Student: How does a nanobody cover a surface that mixes greasy side chains with charges and polar backbone, all of which lose contact with water when buried? That is the problem posed by this site on the bacterial sulfurtransferase complex subunit TusB.

The target sequence is: MEKKMFIMLTKSPYGCEEGKIRISNALAGDVVVFAQDSVYAATNPPGELAELVKSKMSEGIKFYASGPDCMARGVEPKFGIKQIDYPEMVDLIMECQLSY

The starting nanobody is: DVQLVESGGGLVQPGGSLRLSCAASGRTFRIFLSGWFRQAPGKAREFVVAIFWNGVTHDAVSLEGRFTISRDNAKNTVYLQINSLRPEDTAVYYCASVLPDPDDGDAVSGPGGYWGQGTLVTVSS

Computed backbone of the complex, before any changes:
Amino acid sequence: MEKKMFIMLTKSPYGCEEGKIRISNALAGDVVVFAQDSVYAATNPPGELAELVKSKMSEGIKFYASGPDCMARGVEPKFGIKQIDYPEMVDLIMECQLSY
Amino acid sequence: DVQLVESGGGLVQPGGSLRLSCAASGRTFRIFLSGWFRQAPGKAREFVVAIFWNGVTHDAVSLEGRFTISRDNAKNTVYLQINSLRPEDTAVYYCASVLPDPDDGDAVSGPGGYWGQGTLVTVSS
């Protein structure tokens, strides 16, 4: 069974490189959720991060944004990134957990 | 490291109720998502119910509300209330901590959650 990692990013893309490193290391089937201040990466990322996200989407990494965090910040995701709520997030977390 | 210890399993009659406990011990640790899973003999482990840090819960639709999760943060303990027990609920029940608290930074999970040793629930007349 192919193992899947669940990766939740929480920090702004403008003050921290850790999120970019985690996205760069993601493998096909992994799940990345932009939460808290990282939702800004889903709508107005620095150019190099935008290209990285697009490249990783084409490789089969799944990207989502926290709907509650987007609403709280007035953010609309781009690149076809879907907003999800807590039930969907639980389902994704459980899918990744059970792959091990 | 966090250690999870389940208790409260046992033999019960159909229609009965049971409350399972999952105590977390070890280093001080805030758990982002806690959940209960179960595994019947010869079957895959399946999801039962989970609770987020903010109190939001999500349960498996097929269980129709017979399974209720609750949490006592002061005791680092999560509970599973099982009502209207049926023979098909016979299984080993596992408590799991799935993700670390994201307030410590980004949260990364794959095999990174913690599982308890499990507690057996047998429903039989």

Tutor: It has to offer those groups suitable partners in place of water. Every structure here, and every verdict on whether a mutation helps or harms binding, is computed rather than measured. Each variant is built on and compared with the best design so far, the template. Numbering is sequential along each chain, with no antibody scheme.

Student: What happens when the binder takes alanine 50 to tyrosine, leucine 99 to arginine and serine 109 to lysine?

Tutor: That variant ranks far lower and has no reliable placement. In the template, Ala50 in CDR2 grazes target Val90 and Leu99 in CDR3 has no steady partner. Ser109, also in CDR3, pairs its backbone with that of target Phe6 and hydrogen bonds to target Gln97. Crowding is plausible, but no single mutation can be blamed.

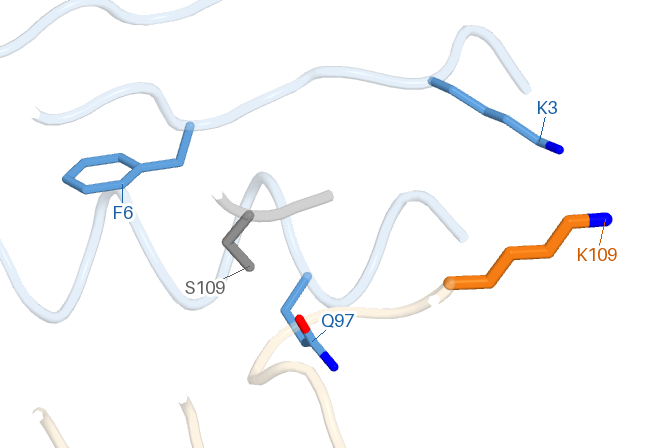
Serine 109 to lysine overlaid on the template's pose, with the old side chain gray, the new one orange and target Lys3, Phe6 and Gln97 blue. Dashes in these pictures mark polar contacts in a single prediction; the text goes by what most predictions agree on, which may be fewer bonds.

Student: And serine 109 to arginine alone?

Tutor: It ranks lower, with an uncertain pose. A long, charged side chain may fit poorly where the two backbones come close.

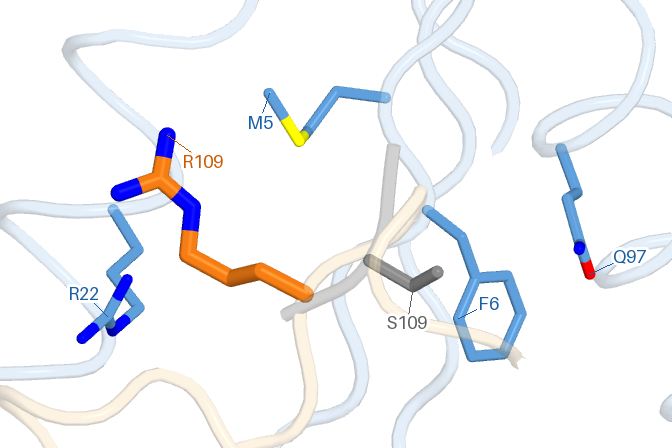
Serine 109 to arginine, with target Met5, Phe6, Arg22 and Gln97.

Student: How about leucine 33 to alanine, valine 98 to isoleucine and serine 109 to threonine?

Tutor: Together they rank far lower. The template sets Leu33 of CDR1 against target Ile93, and Val98 of CDR3 against target Gln97. Alanine may give up useful nonpolar surface, though the new contacts are too uncertain to tell.

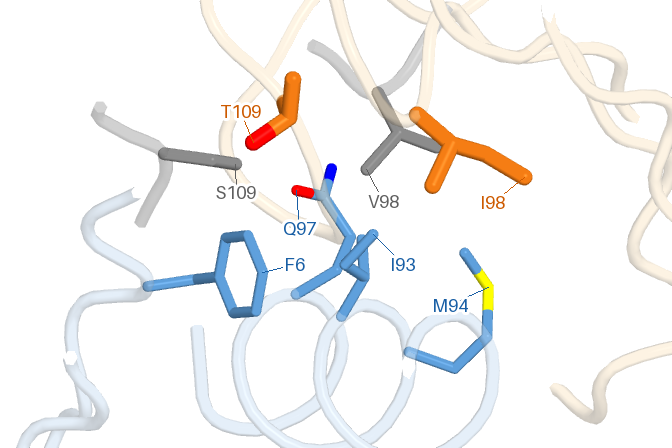
Serine 109 to threonine and valine 98 to isoleucine, overlaid near target Phe6, Ile93, Met94 and Gln97.

Student: Phenylalanine 32 to tryptophan with proline 111 to lysine?

Tutor: This pair ranks lower and cannot be placed with confidence. Binder Phe32 rests on target Met8, where a larger ring may be awkward. Pro111 in CDR3 has no lasting contact, but replacing it could alter the loop's shape.

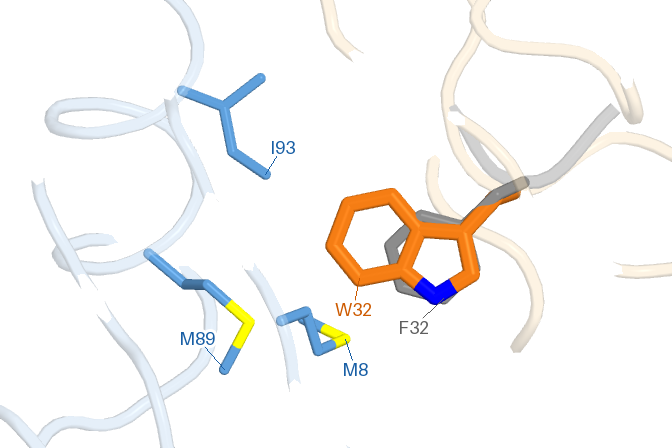
Phenylalanine 32 to tryptophan, overlaid near target Met8, Met89 and Ile93.

Student: What of valine 98 to glycine, aspartate 106 to histidine and glycine 110 to asparagine?

Tutor: The variant ranks far lower, its pose unresolved. Binder Asp106 lies against target Leu9, hydrogen bonds to Thr10 and forms a salt bridge with Arg22. Histidine removes that negative charge, while glycine removes the side chain meeting target Gln97. Either loss could matter. Binder Gly110 only brushes target Lys4, Met5 and Gln97, and its share is unknown.

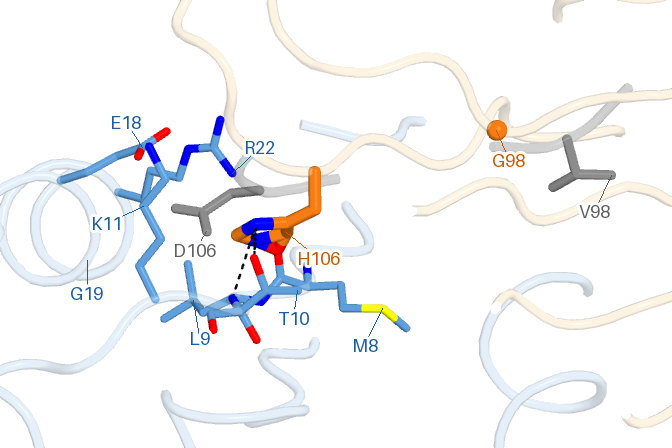
Aspartate 106 to histidine and valine 98 to glycine, with target Leu9, Thr10, Lys11 and Arg22.

Student: Suppose we take aspartate 106 to glutamate and proline 111 to glutamate.

Tutor: That ranks lower, with no dependable pose. Glutamate keeps the charge at 106 but extends it by a carbon, perhaps disturbing the bonds to target Thr10 and Arg22. The lost proline could equally be responsible.

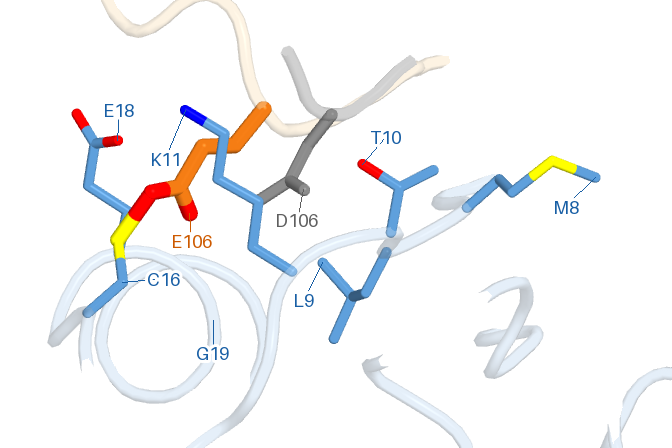
Aspartate 106 to glutamate, with target Leu9, Thr10, Lys11 and Glu18.

Student: What does phenylalanine 52 to arginine do?

Tutor: It ranks far lower, and the binder's position becomes unclear. Phe52 in CDR2 covers target Tyr86, Met89 and Val90, a hydrophobic patch on a helix. Arginine would probably bury a charge there without a partner.

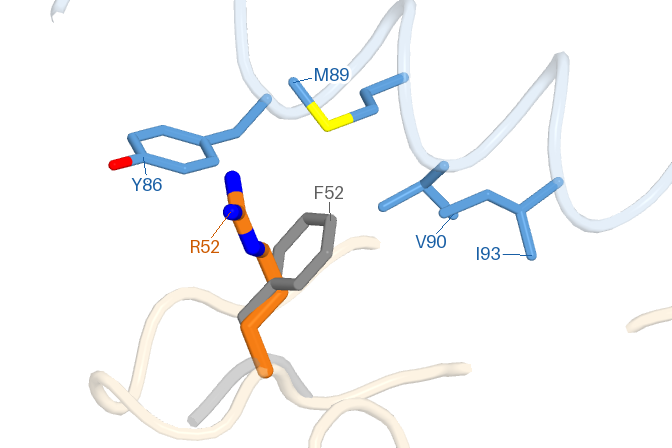
Phenylalanine 52 to arginine, overlaid near target Tyr86, Met89, Val90 and Ile93.

Student: Proline 111 to tyrosine?

Tutor: It probably ranks lower. The proline has no steady contact and the tyrosine no trustworthy placement, so contacts offer no explanation.

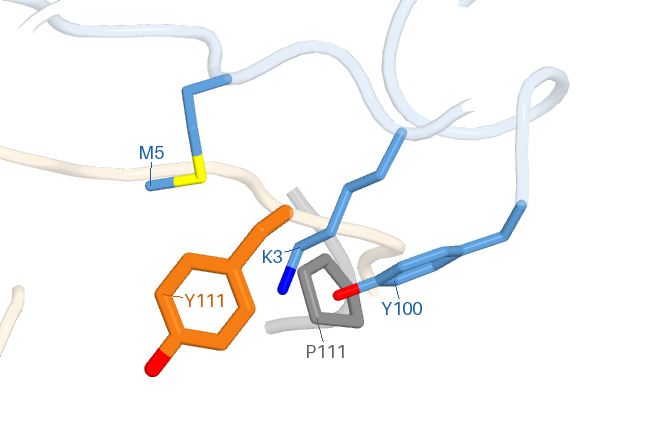
Proline 111 to tyrosine, with target Lys3, Met5 and Tyr100.

Student: How do phenylalanine 32 to tryptophan, alanine 50 to aspartate and glycine 105 to leucine fare?

Tutor: They rank far lower, without a settled pose. The variant enlarges the ring by target Met8, adds a charge near target Val90, and replaces a flexible glycine that skims target Thr10 and Lys11. Any of these might hurt.

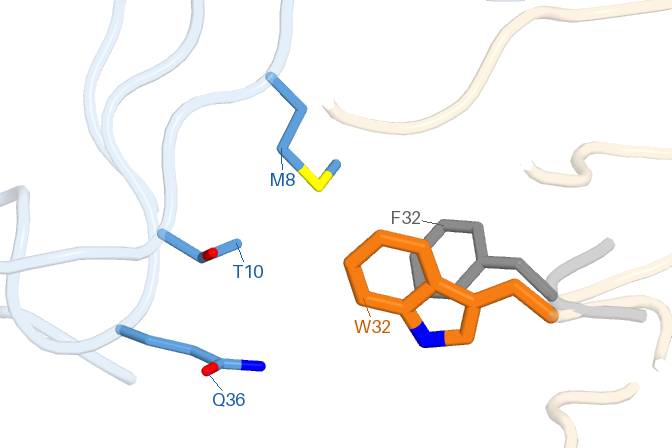
Phenylalanine 32 to tryptophan, with target Met8, Thr10 and Gln36.

Student: And proline 111 to asparagine?

Tutor: It ranks lower, and its pose is doubtful. Proline has no steady contact to lose, so its rigidity may be supporting this template's loop.

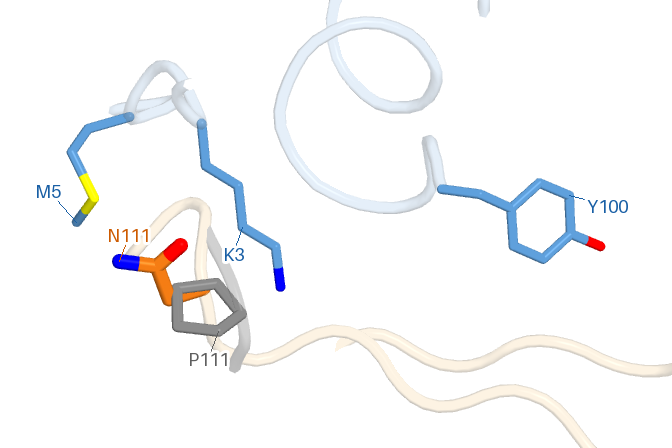
Proline 111 to asparagine, with target Lys3, Met5 and Tyr100.

Student: What about phenylalanine 52 to tyrosine with leucine 99 to serine?

Tutor: The pair ranks lower and lacks a clear placement. Tyrosine's hydroxyl may be unwelcome by target Tyr86, Met89 and Val90, or binder Leu99 may help shape CDR3 despite having no steady target contact.

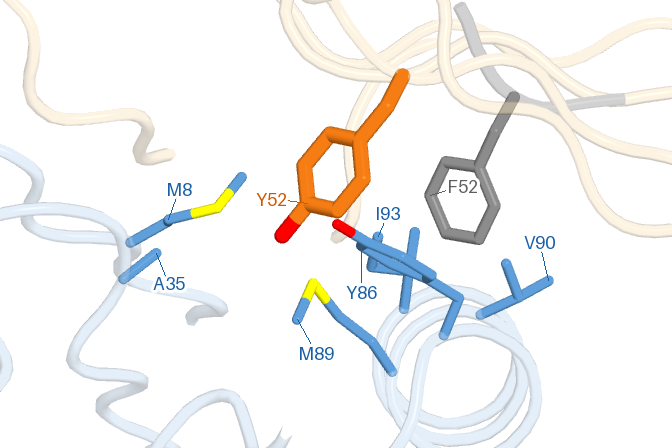
Phenylalanine 52 to tyrosine, with target Met8, Tyr86, Met89 and Val90.

Student: Phenylalanine 52 to leucine with serine 109 to threonine?

Tutor: This ranks far higher and becomes the template. Leu52 keeps hydrophobic contact with target Tyr86 and Val90, though no longer Met89, and binder Leu33 now reaches Val90 too. Thr109 loses the serine's hydrogen bonds and only grazes target Met5, Phe6 and Arg22. These contacts do not readily explain so large a gain, and neither mutation can be credited alone.

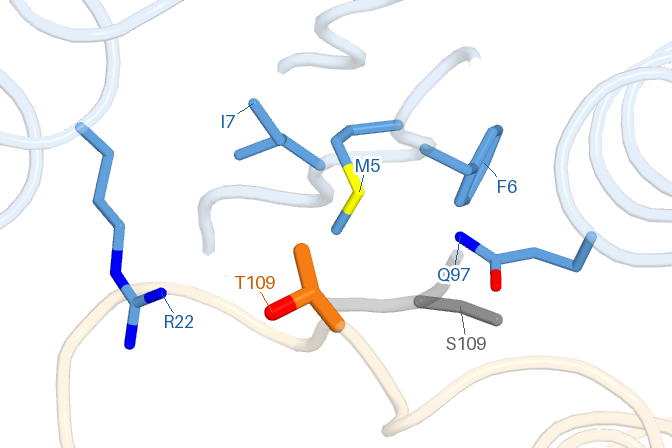
Serine 109 to threonine, with target Met5, Phe6, Ile7, Arg22 and Gln97.

Student: On that template, what does glycine 113 to threonine do?

Tutor: It ranks far lower, with no reliable pose. Gly113 in CDR3 lightly touches target Gln97 and Leu98, so this version of the loop may lack room for a branched side chain.

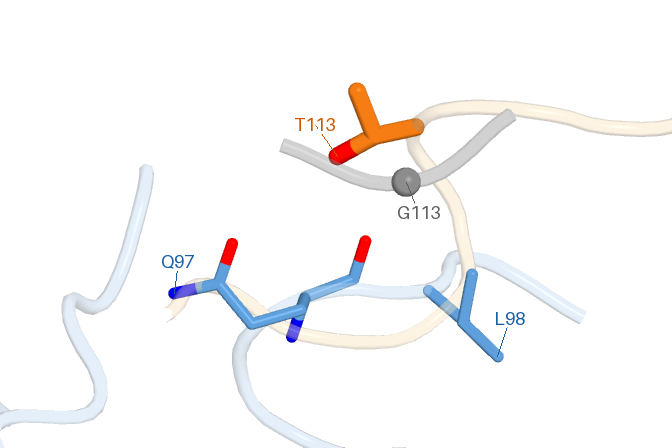
Glycine 113 to threonine, overlaid near target Gln97 and Leu98.

Student: How about valine 98 to leucine, glycine 110 to asparagine and proline 111 to glutamate?

Tutor: The variant ranks far higher, and all three are carried forward. Where Gly110 merely brushes target Met5, Asn110 pairs backbones with target Phe6, hydrogen bonds to the backbone of Phe6 and Cys96, and nestles against both, along with target Gln97 and Tyr100. Glu111, unlike the proline, lies against target Met5 and forms a salt bridge with Arg22. Binder Leu98 only skims target Ile93 and Gln97, where the valine sits closely.

Elsewhere, binder Gly105 gains a backbone hydrogen bond to target Thr10, and binder Asp106 trades its contact with target Leu9 for a salt bridge with Lys11. Binder Phe32 shifts from target Ile93 to Met89, and binder Leu33 leaves Val90. The new polar bonds plausibly drive the gain, but Asn110 and Glu111 each appear in lower-ranking variants too, so their surroundings seem to matter.

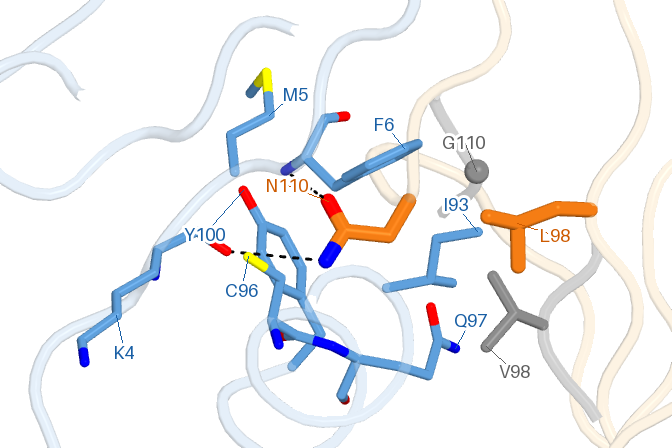
Glycine 110 to asparagine and valine 98 to leucine, with target Phe6, Ile93, Cys96, Gln97 and Tyr100.

Student: Aspartate 104 to glycine?

Tutor: That ranks far lower. Asp104 in CDR3 lies against target Arg22 in a salt bridge, whereas glycine just grazes target Lys11. Binder Asp101 takes up a bridge to Arg22, apparently without compensating. Binder Asp106 ends up near the like-charged target Glu18, while binder Gly105 loses its bond to Thr10 and Asn110 its packing against Cys96. This suggests that Asp104 positions much of the loop.

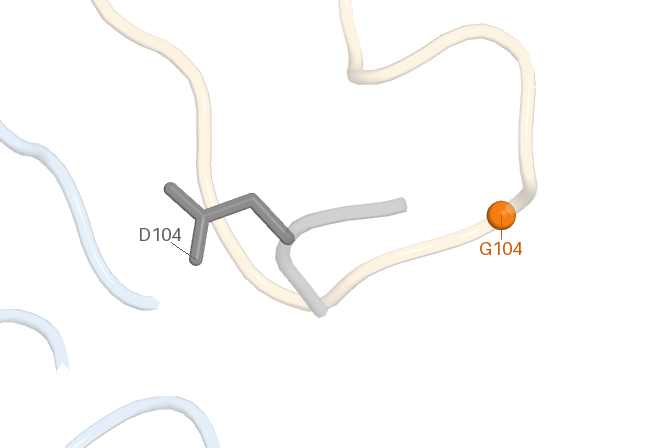
Aspartate 104 to glycine, with the template overlaid on the new pose and no target residue close enough to draw.

Student: What does glycine 113 to threonine do on the present template?

Tutor: Here it ranks higher and is kept. The glycine now has no steady contact, while threonine lies against target Gln97 and hydrogen bonds to it. Binder Leu98 gains packing with target Ile93, and Asn110 with target Met5, although binder Leu33 and Phe37 lose Ile93 and Gln97, respectively. The mutations at 98, 110 and 111 have presumably rearranged the loop to accommodate threonine.

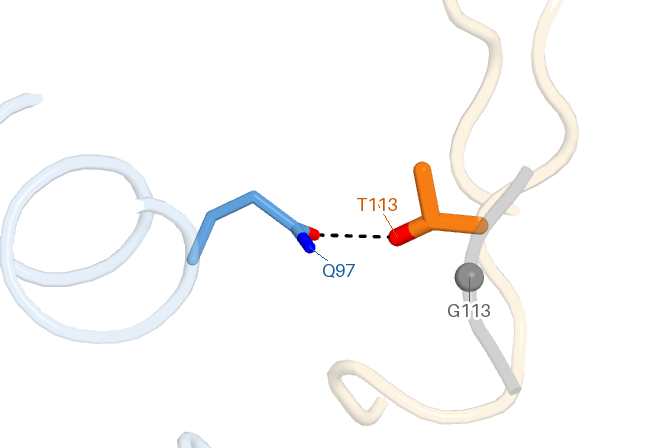
Glycine 113 to threonine, with target Gln97.

Student: And leucine 33 to aspartate with glycine 105 to alanine?

Tutor: They rank far lower, leaving the pose uncertain. Binder Leu33 rests on target Met94, a poor neighbor for a charge. Gly105 bonds through its backbone to target Thr10, perhaps in a shape that alanine disfavors. Either could account for the drop.

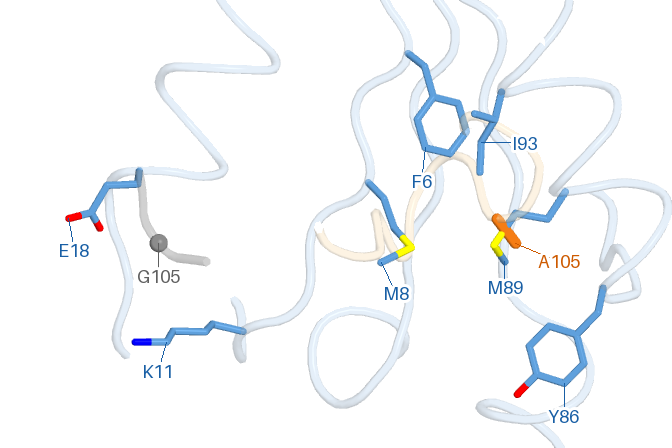
Glycine 105 to alanine, overlaid with target Phe6, Met8, Lys11 and Glu18.

Student: Which design is best overall?

Tutor: The one carrying Leu52, Leu98, Thr109, Asn110, Glu111 and Thr113. It ranks far higher than the start, with a confidently predicted interface.

Its sequence is: DVQLVESGGGLVQPGGSLRLSCAASGRTFRIFLSGWFRQAPGKAREFVVAILWNGVTHDAVSLEGRFTISRDNAKNTVYLQINSLRPEDTAVYYCASLLPDPDDGDAVTNEGTYWGQGTLVTVSS

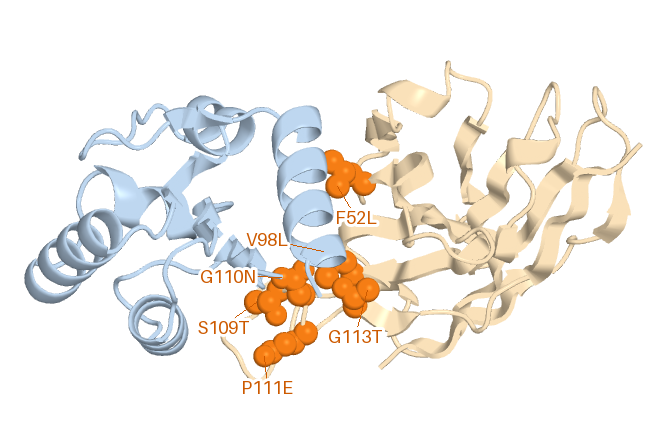
The whole final complex, with the target pale blue, the binder pale orange and side chains that differ from the start as orange spheres.

Student: So what does this target want from a binder?

Tutor: The predictions favor nonpolar cover for the helical face around target Tyr86, Met89, Val90, Ile93 and Met94, supplied by binder Phe32, Leu33, Phe37, Phe47, Leu52 and Leu98. Along the target strand, they favor backbone pairing from binder Val108 and Asn110 to Met8 and Phe6. Acidic side chains at binder 104 and 111 meet target Arg22, another at 106 meets Lys11, and threonine at 113 suits target Gln97 once the loop allows it.

They argue against charge on the hydrophobic patch, long basic side chains at 109 and removing Asp104. They also caution against judging a CDR3 mutation apart from its neighbors, since the same change can rank lower on one template and higher on another.